Reshaping a nanobody against a DUF7674 protein

The target is a DUF7674 domain-containing protein from Bacteroidota, and the sequence shown may be just one domain of it.

Target sequence: MNDFEKLDIFISKIVKDKLYEMVPEYSYYENEETGIYFFMNEFTSALIDEIEQSQSNKFIDNSFEFINSLGESHNLEIVNIVKVGVLEILYTSEKLKREKIEELLSEKLKPIFRSFSKYYY

The site pairs a helical surface, bearing aromatic, polar and acidic side chains, with a loop rich in tyrosine and glutamate. The binder is a 120-residue nanobody that meets it mainly through the loops CDR1, CDR2 and CDR3.

Starting nanobody: QVQLQESGGGLVQPGGSLRLSCAASGSDKIPHAMGWYRQDPGKGRELVALISRFGNADYAGSVKGRFTISRDNAKNTVYLEMSSLKPEDTAVYYCNARQRLGVRNGLSFWGQGTQVTVSS

Structure prediction before any mutation:
Amino acid sequence: MNDFEKLDIFISKIVKDKLYEMVPEYSYYENEETGIYFFMNEFTSALIDEIEQSQSNKFIDNSFEFINSLGESHNLEIVNIVKVGVLEILYTSEKLKREKIEELLSEKLKPIFRSFSKYYY
Amino acid sequence: QVQLQESGGGLVQPGGSLRLSCAASGSDKIPHAMGWYRQDPGKGRELVALISRFGNADYAGSVKGRFTISRDNAKNTVYLEMSSLKPEDTAVYYCNARQRLGVRNGLSFWGQGTQVTVSS
């Protein structure tokens, strides 16, 4: 295992651990070791489904607190995980209103979310 | 109840290529994830590749760069393009599909398995 693979594993563990800490309502399939982008896609899939049901709930609130907390990171790989693993999927979802999602994002993540307009439309 | 229909296995020489297919039916929702596991005789089932409904894939280290997973959500079908096959890739390959039961739980569904044999 080379140094880049070790760093990727470390970053993945940080993000996964933080998700479980901040979003205790969420669970992932047991006995599964998956890459961080696939993992974050599964989380985002669950979040989209809950938002689509139009329910105000603790899972949605905690999910955006988690997403926004990752946006505060000085590690560019963690910010990219949020951008690609979560925000791009939220931006391109046909089931969600972009303005409503933007309102839930931190000031640091809002411009990243808006930047997707360069690629979609 | 999700049913999985696999195809594309067989016998191939080292360095050869195969394409596995797996179609999911029996649900009105697309699976949250689909993929492939494999099992050698006398060993546990190991992950080969998974793909989310958004197209991000995860690969076992041993197949990275040689196998490509892809997905057609309109057909609820997952594909595994296998190239540069080695004798070590010989196994029964199982299709897997995952359905979420809300934010906490999910169900896994498995195909019957298809044999891939890489031999001179």
């Amino acid at each position: 295992m080379n140094d880049f693979e070790k760093l990727d594993i470390f970053i993945s563990k940080i993000v996964k651990d933080k998700l479980y800490e901040m979003v205790p309502e969420y669970s992932y399939y047991e006995n599964e070791e998956t890459g961080i982008y696939f993992f974050m896609n599964e989380f985002t899939s669950a979040l989209i489904d809950e938002i689509e049901q139009s329910q105000s709930n603790k899972f949605i609130d905690n999910s955006f607190e988690f997403i926004n907390s990752l946006g505060e990171s000085h590690n560019l790989e963690i910010v990219n995980i949020v951008k690609v693993g979560v925000l791009e999927i939220l931006y391109t979802s046909e089931k969600l209103k972009r303005e409503k999602i933007e309102e839930l994002l931190s000031e640091k993540l809002k411009p990243i979310f808006r930047s997707f307009s360069k690629y979609y439309y | 109840q999700v049913q999985l229909q696999e195809s594309g296995g067989g016998l191939v020489q080292p360095g050869g290529s195969l394409r596995l297919s797996c179609a999911a039916s029996g649900s009105d929702k697309i699976p949250h994830a689909m993929g492939w596991y494999r099992q050698d005789p006398g060993k546990g089932r190991e992950l080969v590749a998974l793909i989310s409904r958004f197209g991000n894939a995860d690969y076992a280290g041993s197949v990275k760069g040689r196998f490509t997973i892809s997905r057609d959500n309109a057909k609820n079908t997952v594909y595994l393009e296998m190239s540069s096959l080695k004798p070590e890739d010989t196994a029964v390959y199982y299709c897997n599909a995952r359905q979420r039961l809300g934010v906490r739980n999910g169900l896994s569904f498995w195909g019957q398995g298809t044999q891939v044999t890489v031999s001179s």

Numbering is sequential along each chain and follows no antibody scheme. Residues belong to the nanobody unless marked as the target's. All structures and binding effects here are computed, not measured. Each candidate is built from and compared with the current lead, initially the starting design.

Candidate 1. What happens with Leu50→Tyr + Ser52→Thr, both in CDR2?

Result: The candidate ranks far worse and is dropped. In the lead, both residues rest against target Phe38, and Ser52 also hydrogen-bonds to target Asn41. The variant has no reliable placement on the target. Larger side chains may crowd this spot, but neither replacement can be singled out.

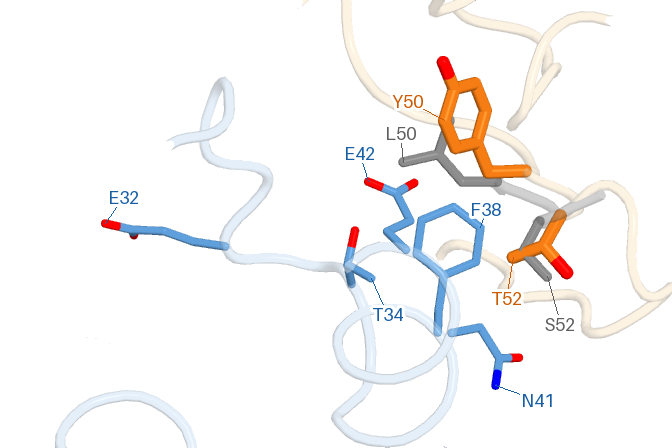
Leu50→Tyr + Ser52→Thr near target Phe38 and Asn41, with old side chains in gray, new ones in orange and target residues in blue. Each close-up shows one of several predicted models, with close polar atoms joined by dashes; the text goes by what most predictions agree on, which may be fewer bonds.

Candidate 2. How does Asn56→Ile + Asp58→Asn, further along CDR2, fare?

Result: It is expected to be a stronger binder and becomes the lead. Ile56 keeps asparagine's contacts with target Tyr37 and Asn41 and also reaches target Phe38. Asn58, like aspartate, lies against target Thr34 and Phe38 and hydrogen-bonds to the target's Gly35 backbone. Better cover for the aromatic rings could help, as could shedding a negative charge near an acidic surface.

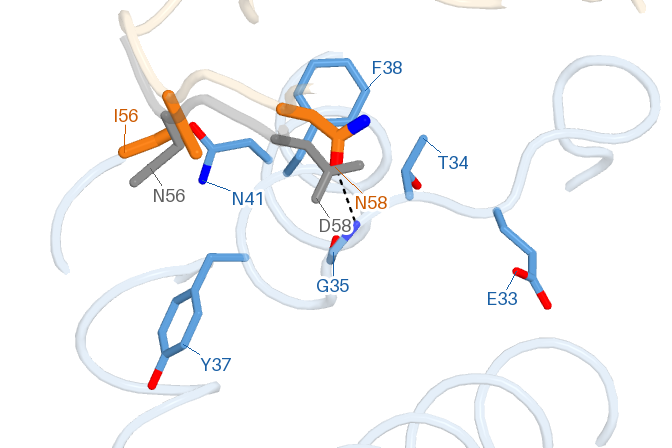
Asn56→Ile + Asp58→Asn with target Thr34, Gly35, Tyr37, Phe38 and Asn41.

Candidate 3. What does Arg98→Gln do in CDR3?

Result: It is predicted to weaken binding greatly, so the lead stands. Arg98 lies against target Tyr29 and forms a salt bridge with target Glu42, whereas neutral glutamine only grazes target Tyr28. Arg100 also loses its hold on target Tyr29. A positive charge here probably helps seat CDR3 among the target's glutamates.

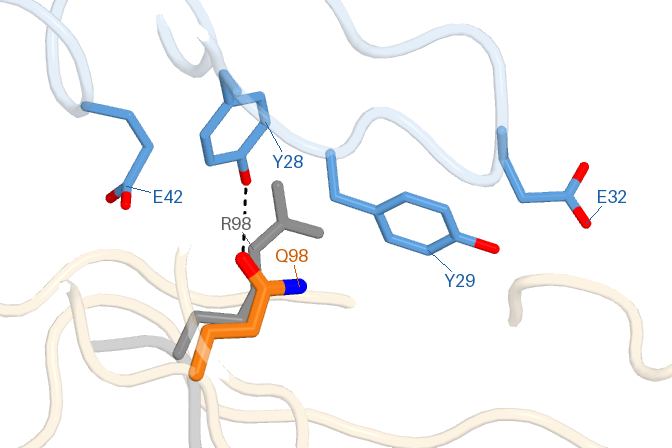
Arg98→Gln with target Tyr28, Tyr29, Glu32 and Glu42.

Candidate 4. What follows from Arg104→Phe, also in CDR3?

Result: The candidate comes out far behind in the prediction and is set aside. Phenylalanine still touches target Glu25, but the hydrogen bond from this position's backbone to target Ser27 disappears. His32 also trades target Asp49 for target Glu42, suggesting that the binder shifts. An uncharged ring is plausibly a poorer neighbor for glutamate than arginine is.

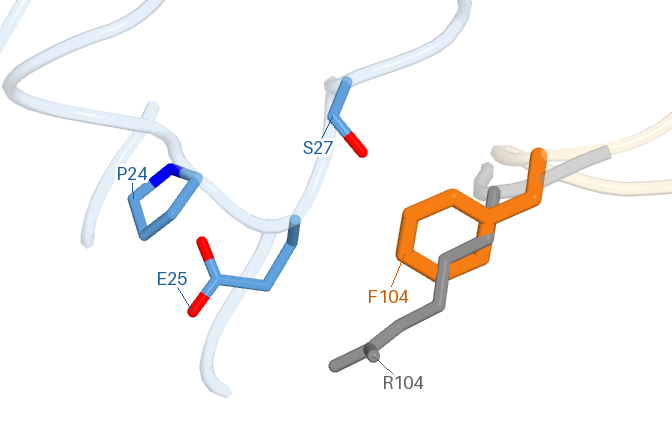
Arg104→Phe with target Pro24, Glu25 and Ser27.

Candidate 5. What is the effect of Ala33→Asp + Ser52→Tyr + Arg98→Tyr, one in each CDR?

Result: The set is predicted to be severely damaging and is discarded. Ala33 and Ser52 sit against target Phe38 in the lead, while Arg98 pairs with target Glu42. No dependable arrangement emerges for the variant. Burying an acid, adding bulk or losing the salt bridge could each be responsible.

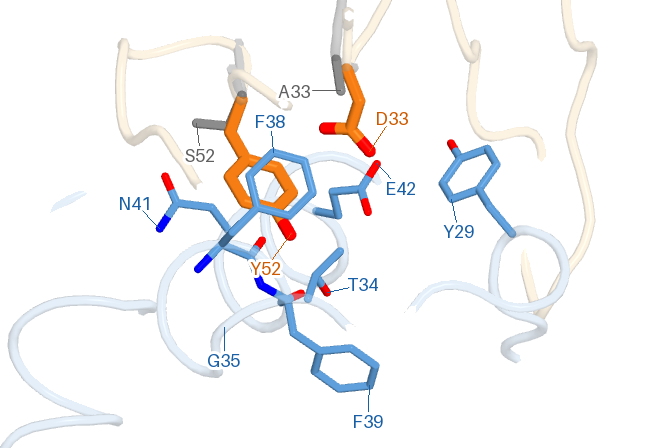
Ala33→Asp and Ser52→Tyr, with the variant laid onto the earlier design's pose, near target Phe38, Asn41 and Glu42.

Candidate 6. How does Arg100→Ser, in CDR3, compare with the lead?

Result: It is expected to be a much weaker binder and is not kept. Arg100 lies against target Tyr26 and Tyr29 and hydrogen-bonds to both, as well as to the target's Ser27 backbone. Serine, probably too short, finds no lasting partner. The backbone pairing of Val103 with target Ser27 goes too, so arginine may brace the surrounding loop.

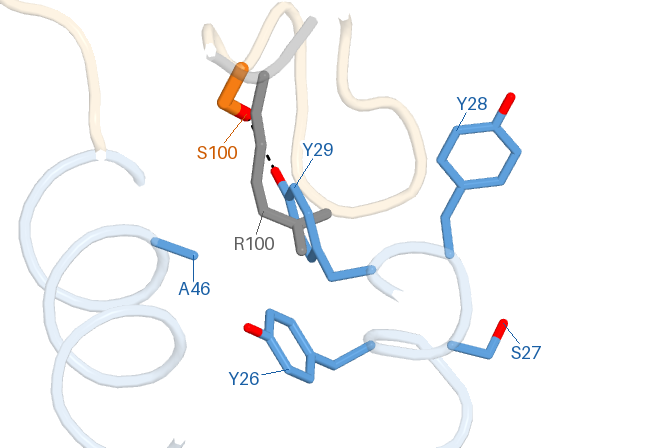
Arg100→Ser with target Tyr26, Ser27 and Tyr29.

Candidate 7. Where does Phe54→Leu, in CDR2, leave the design?

Result: It ranks far worse, and Phe54 stays. The ring spans target Asn41, Ser45, Ile48 and Ile89, of which leucine reaches only Asn41. The salt bridge from Arg98 to target Glu42 is also lost. Being hydrophobic is apparently not enough; this patch seems to need the breadth of a ring.

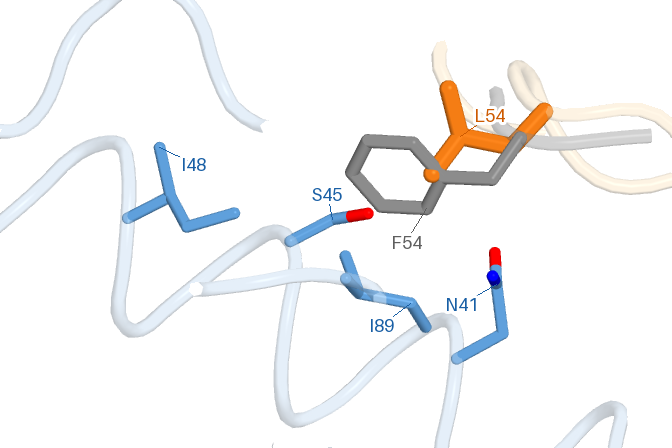
Phe54→Leu with target Asn41, Ser45, Ile48 and Ile89.

Candidate 8. What about Leu50→Phe + Ile51→Thr in CDR2, together with Leu107→Lys in CDR3?

Result: The combination falls far behind in the prediction and is dropped. In the lead, Leu50 presses on target Phe38, while Ile51 and Leu107 only skim target Phe38 and Tyr29, respectively. The variant cannot be placed with confidence. As in candidate 1, a ring at position 50 may be too bulky, though neither candidate isolates it.

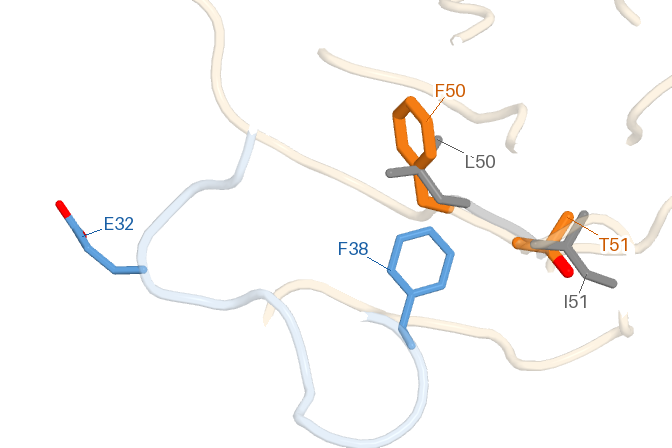
Leu50→Phe and Ile51→Thr with target Glu32 and Phe38.

Candidate 9. What does Arg98→Lys do in CDR3?

Result: It is predicted to strengthen binding and gives the new lead. Lysine stays against target Tyr29 but forms its salt bridge with target Glu32 instead of Glu42. The Ala33 backbone gains a hydrogen bond to target Glu42, and His32 one to target Ser45, although Arg100 lets go of target Tyr29. Alongside the glutamine result, this suggests that charge matters and that the slimmer cation fits better.

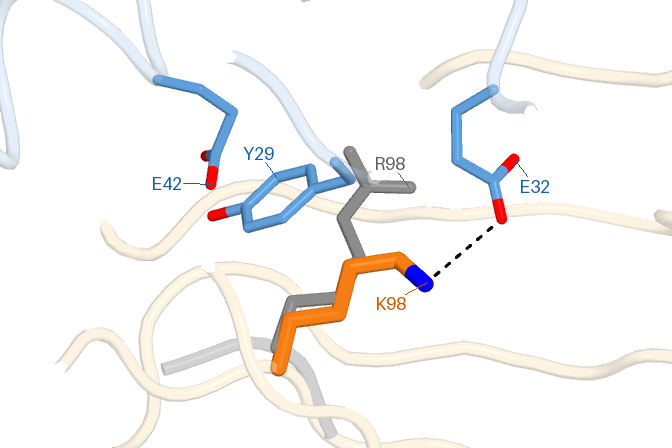
Arg98→Lys with target Tyr29, Glu32 and Glu42.

Candidate 10. How does Arg100→Asn, in CDR3, turn out?

Result: It is predicted to weaken binding sharply, so arginine remains. Arg100 touches target Tyr26 and hydrogen-bonds to the target's Ser27 backbone, while asparagine holds no consistent contact. Val103 again loses its backbone pairing with target Ser27. Like serine, asparagine can form hydrogen bonds but probably lacks the reach.

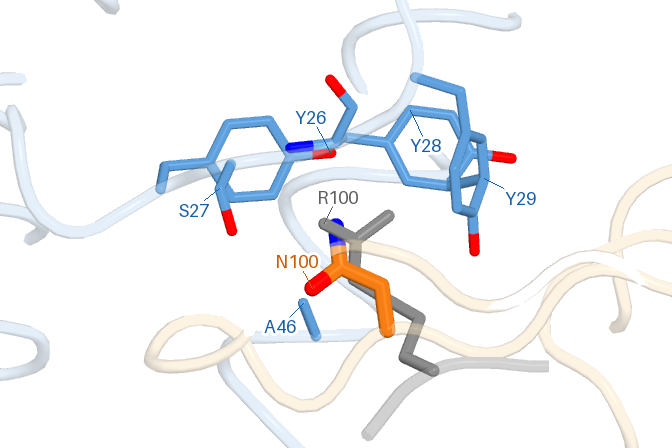
Arg100→Asn with target Tyr26, Ser27 and Tyr29.

Candidate 11. What comes of Ser52→Tyr + Arg53→Asp in CDR2, with Arg100→Glu in CDR3?

Result: The candidate is expected to be a far weaker binder and is discarded. It docks differently, with Tyr52 leaving target Phe38 and Asn41 to brush the target's C-terminal tyrosines. Arg53's salt bridge to target Asp49 and Arg100's grip on the target loop vanish, and neither acid finds a stable partner. Repulsion from the acidic site is plausible, but tyrosine's bulk may contribute.

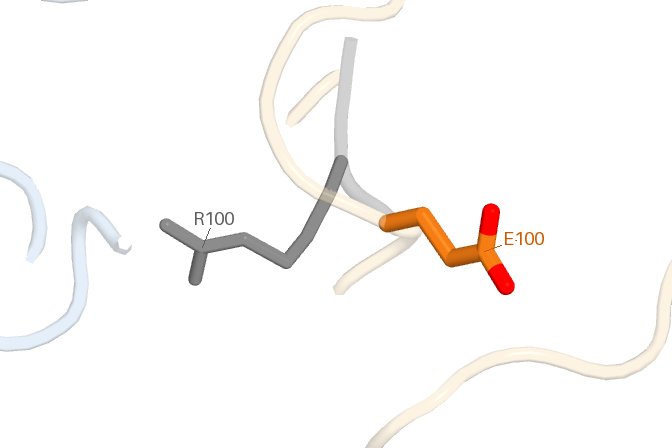
Arg100→Glu, with the old binder laid onto the new pose and no target residues drawn.

Candidate 12. How does His32→Asn + Arg53→Ile + Arg104→Val, spread across the CDRs, perform?

Result: It ranks worse, and the lead is unchanged. In the lead, His32 hydrogen-bonds to target Ser45 and Asp49, Arg53 pairs with that same aspartate, and Arg104 hydrogen-bonds to target Pro24 and Ser27. All the new residues make only glancing contact. Removing positive charges may be the cost, though the effects cannot be separated.

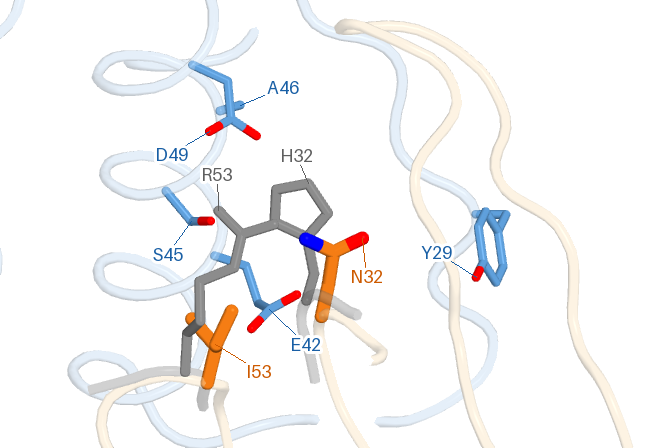
His32→Asn and Arg53→Ile with target Glu42, Ser45 and Asp49.

Candidate 13. What is the effect of Gly106→Asn, late in CDR3?

Result: It is predicted to be advantageous and is carried forward. Glycine hardly meets target Tyr29, whereas asparagine settles against it. Elsewhere, Arg53 gains a hydrogen bond to the target's Ser45 backbone, and Ala33 loses its bond to target Glu42. The added side chain likely fills unused space beside the ring.

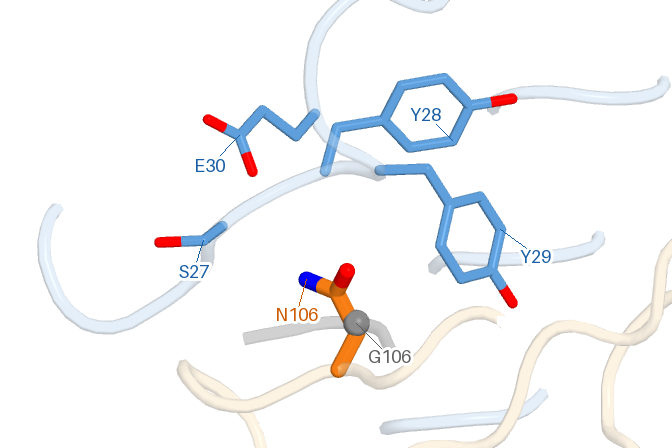
Gly106→Asn with target Tyr28 and Tyr29.

Candidate 14. What happens with Arg100→Tyr in CDR3?

Result: It comes out far behind in the prediction and is not adopted. Arginine engages target Tyr26, Ser27 and Tyr29. Tyrosine turns instead toward target Ala46 and Asp49 and hydrogen-bonds to target Glu50, and Val103's backbone pairing with target Ser27 is lost once more. Size alone seems insufficient, and new helix contacts apparently cannot replace the hold on the loop.

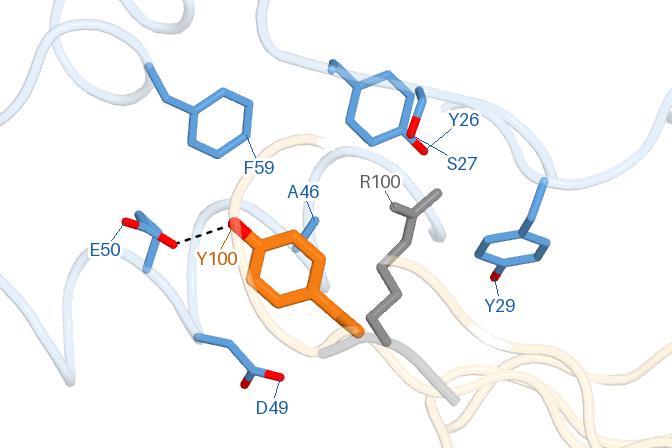
Arg100→Tyr with target Tyr26, Ser27, Tyr29, Ala46, Asp49 and Glu50.

Candidate 15. How does His32→Asn + Phe54→Tyr + Val103→Pro, one in each CDR, fare?

Result: It ranks better and takes over as lead. Asn32 keeps histidine's hydrogen bond to target Asp49 and adds one to target Ser45. Tyr54 still covers target Asn41, Ser45 and Ile89, though not Ile48. Pro103 gives up valine's contact with target Glu25 but retains target Glu50, Phe59 and the Ser27 backbone pairing, perhaps while stiffening CDR3. Lys29 gains a salt bridge to target Asp49. No replacement earns the credit alone, and Asn32's looser fit in candidate 12 suggests that its neighbors matter.

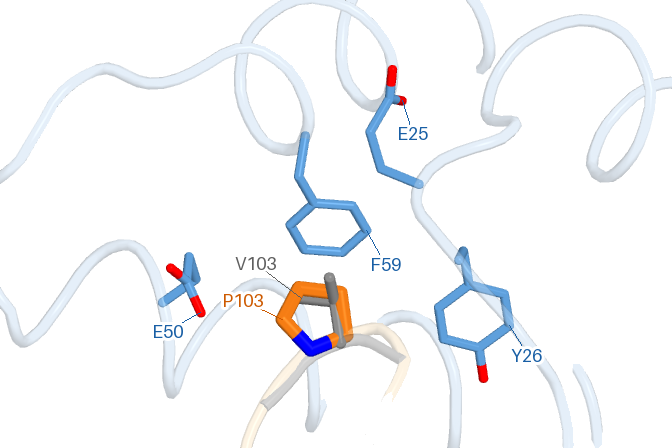
Val103→Pro with target Glu25, Tyr26, Glu50 and Phe59.

Candidate 16. What does Arg53→Asn + Asn58→Leu do in CDR2?

Result: The pair is predicted to be highly damaging and is dropped. Asn53 merely brushes target Ser45, forfeiting arginine's salt bridge to target Asp49, though it also removes a like charge near target Lys95. Leu58 still rests on target Thr34 and Phe38, but its side chain cannot hydrogen-bond to the target's Gly35 backbone. Either lost polar link could explain the decline.

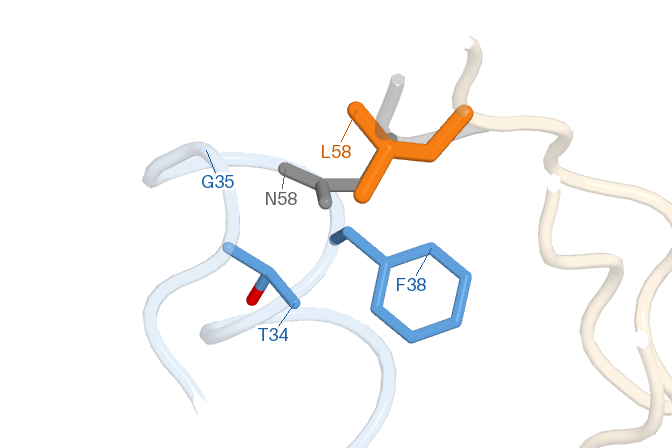
Asn58→Leu with target Thr34, Gly35 and Phe38.

The best design overall is candidate 15, which carries His32→Asn + Phe54→Tyr + Asn56→Ile + Asp58→Asn + Arg98→Lys + Val103→Pro + Gly106→Asn. It ranks far better than the starting design, and its interface is modelled with confidence.

Final nanobody: QVQLQESGGGLVQPGGSLRLSCAASGSDKIPNAMGWYRQDPGKGRELVALISRYGIANYAGSVKGRFTISRDNAKNTVYLEMSSLKPEDTAVYYCNAKQRLGPRNNLSFWGQGTQVTVSS

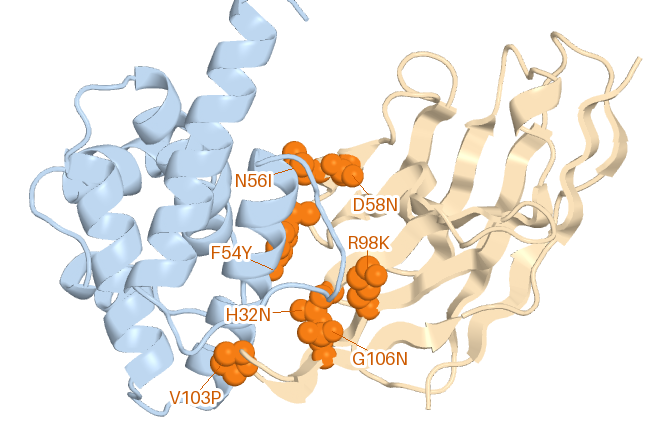
The whole final complex, with the target in pale blue, the binder in pale orange and side chains that differ from the start as orange spheres.

Along the target's loop, the predictions favor arginine at binder position 100, reaching target Tyr26 and Ser27, and a cation at 98, preferably lysine paired with target Glu32. They also favor arginine at 104 beside target Glu25, asparagine at 106 against target Tyr29, and a backbone at 103 that pairs with target Ser27.

On the helical surface, they favor an aromatic ring at 54 over target Ile89. Evidence from combined replacements supports small residues at 33 and 52, leucine at 50 and isoleucine at 56 around target Phe38. It likewise supports a hydrogen-bonding side chain at 58 for target Gly35, with a polar residue at 32 and arginine at 53 facing target Asp49.

The predictions argue against shrinking the ring at 54 or removing the positive charges at 98, 100 and 104 and, more tentatively, against adding bulk at 50 or 52 or bringing new acids to this already acidic site.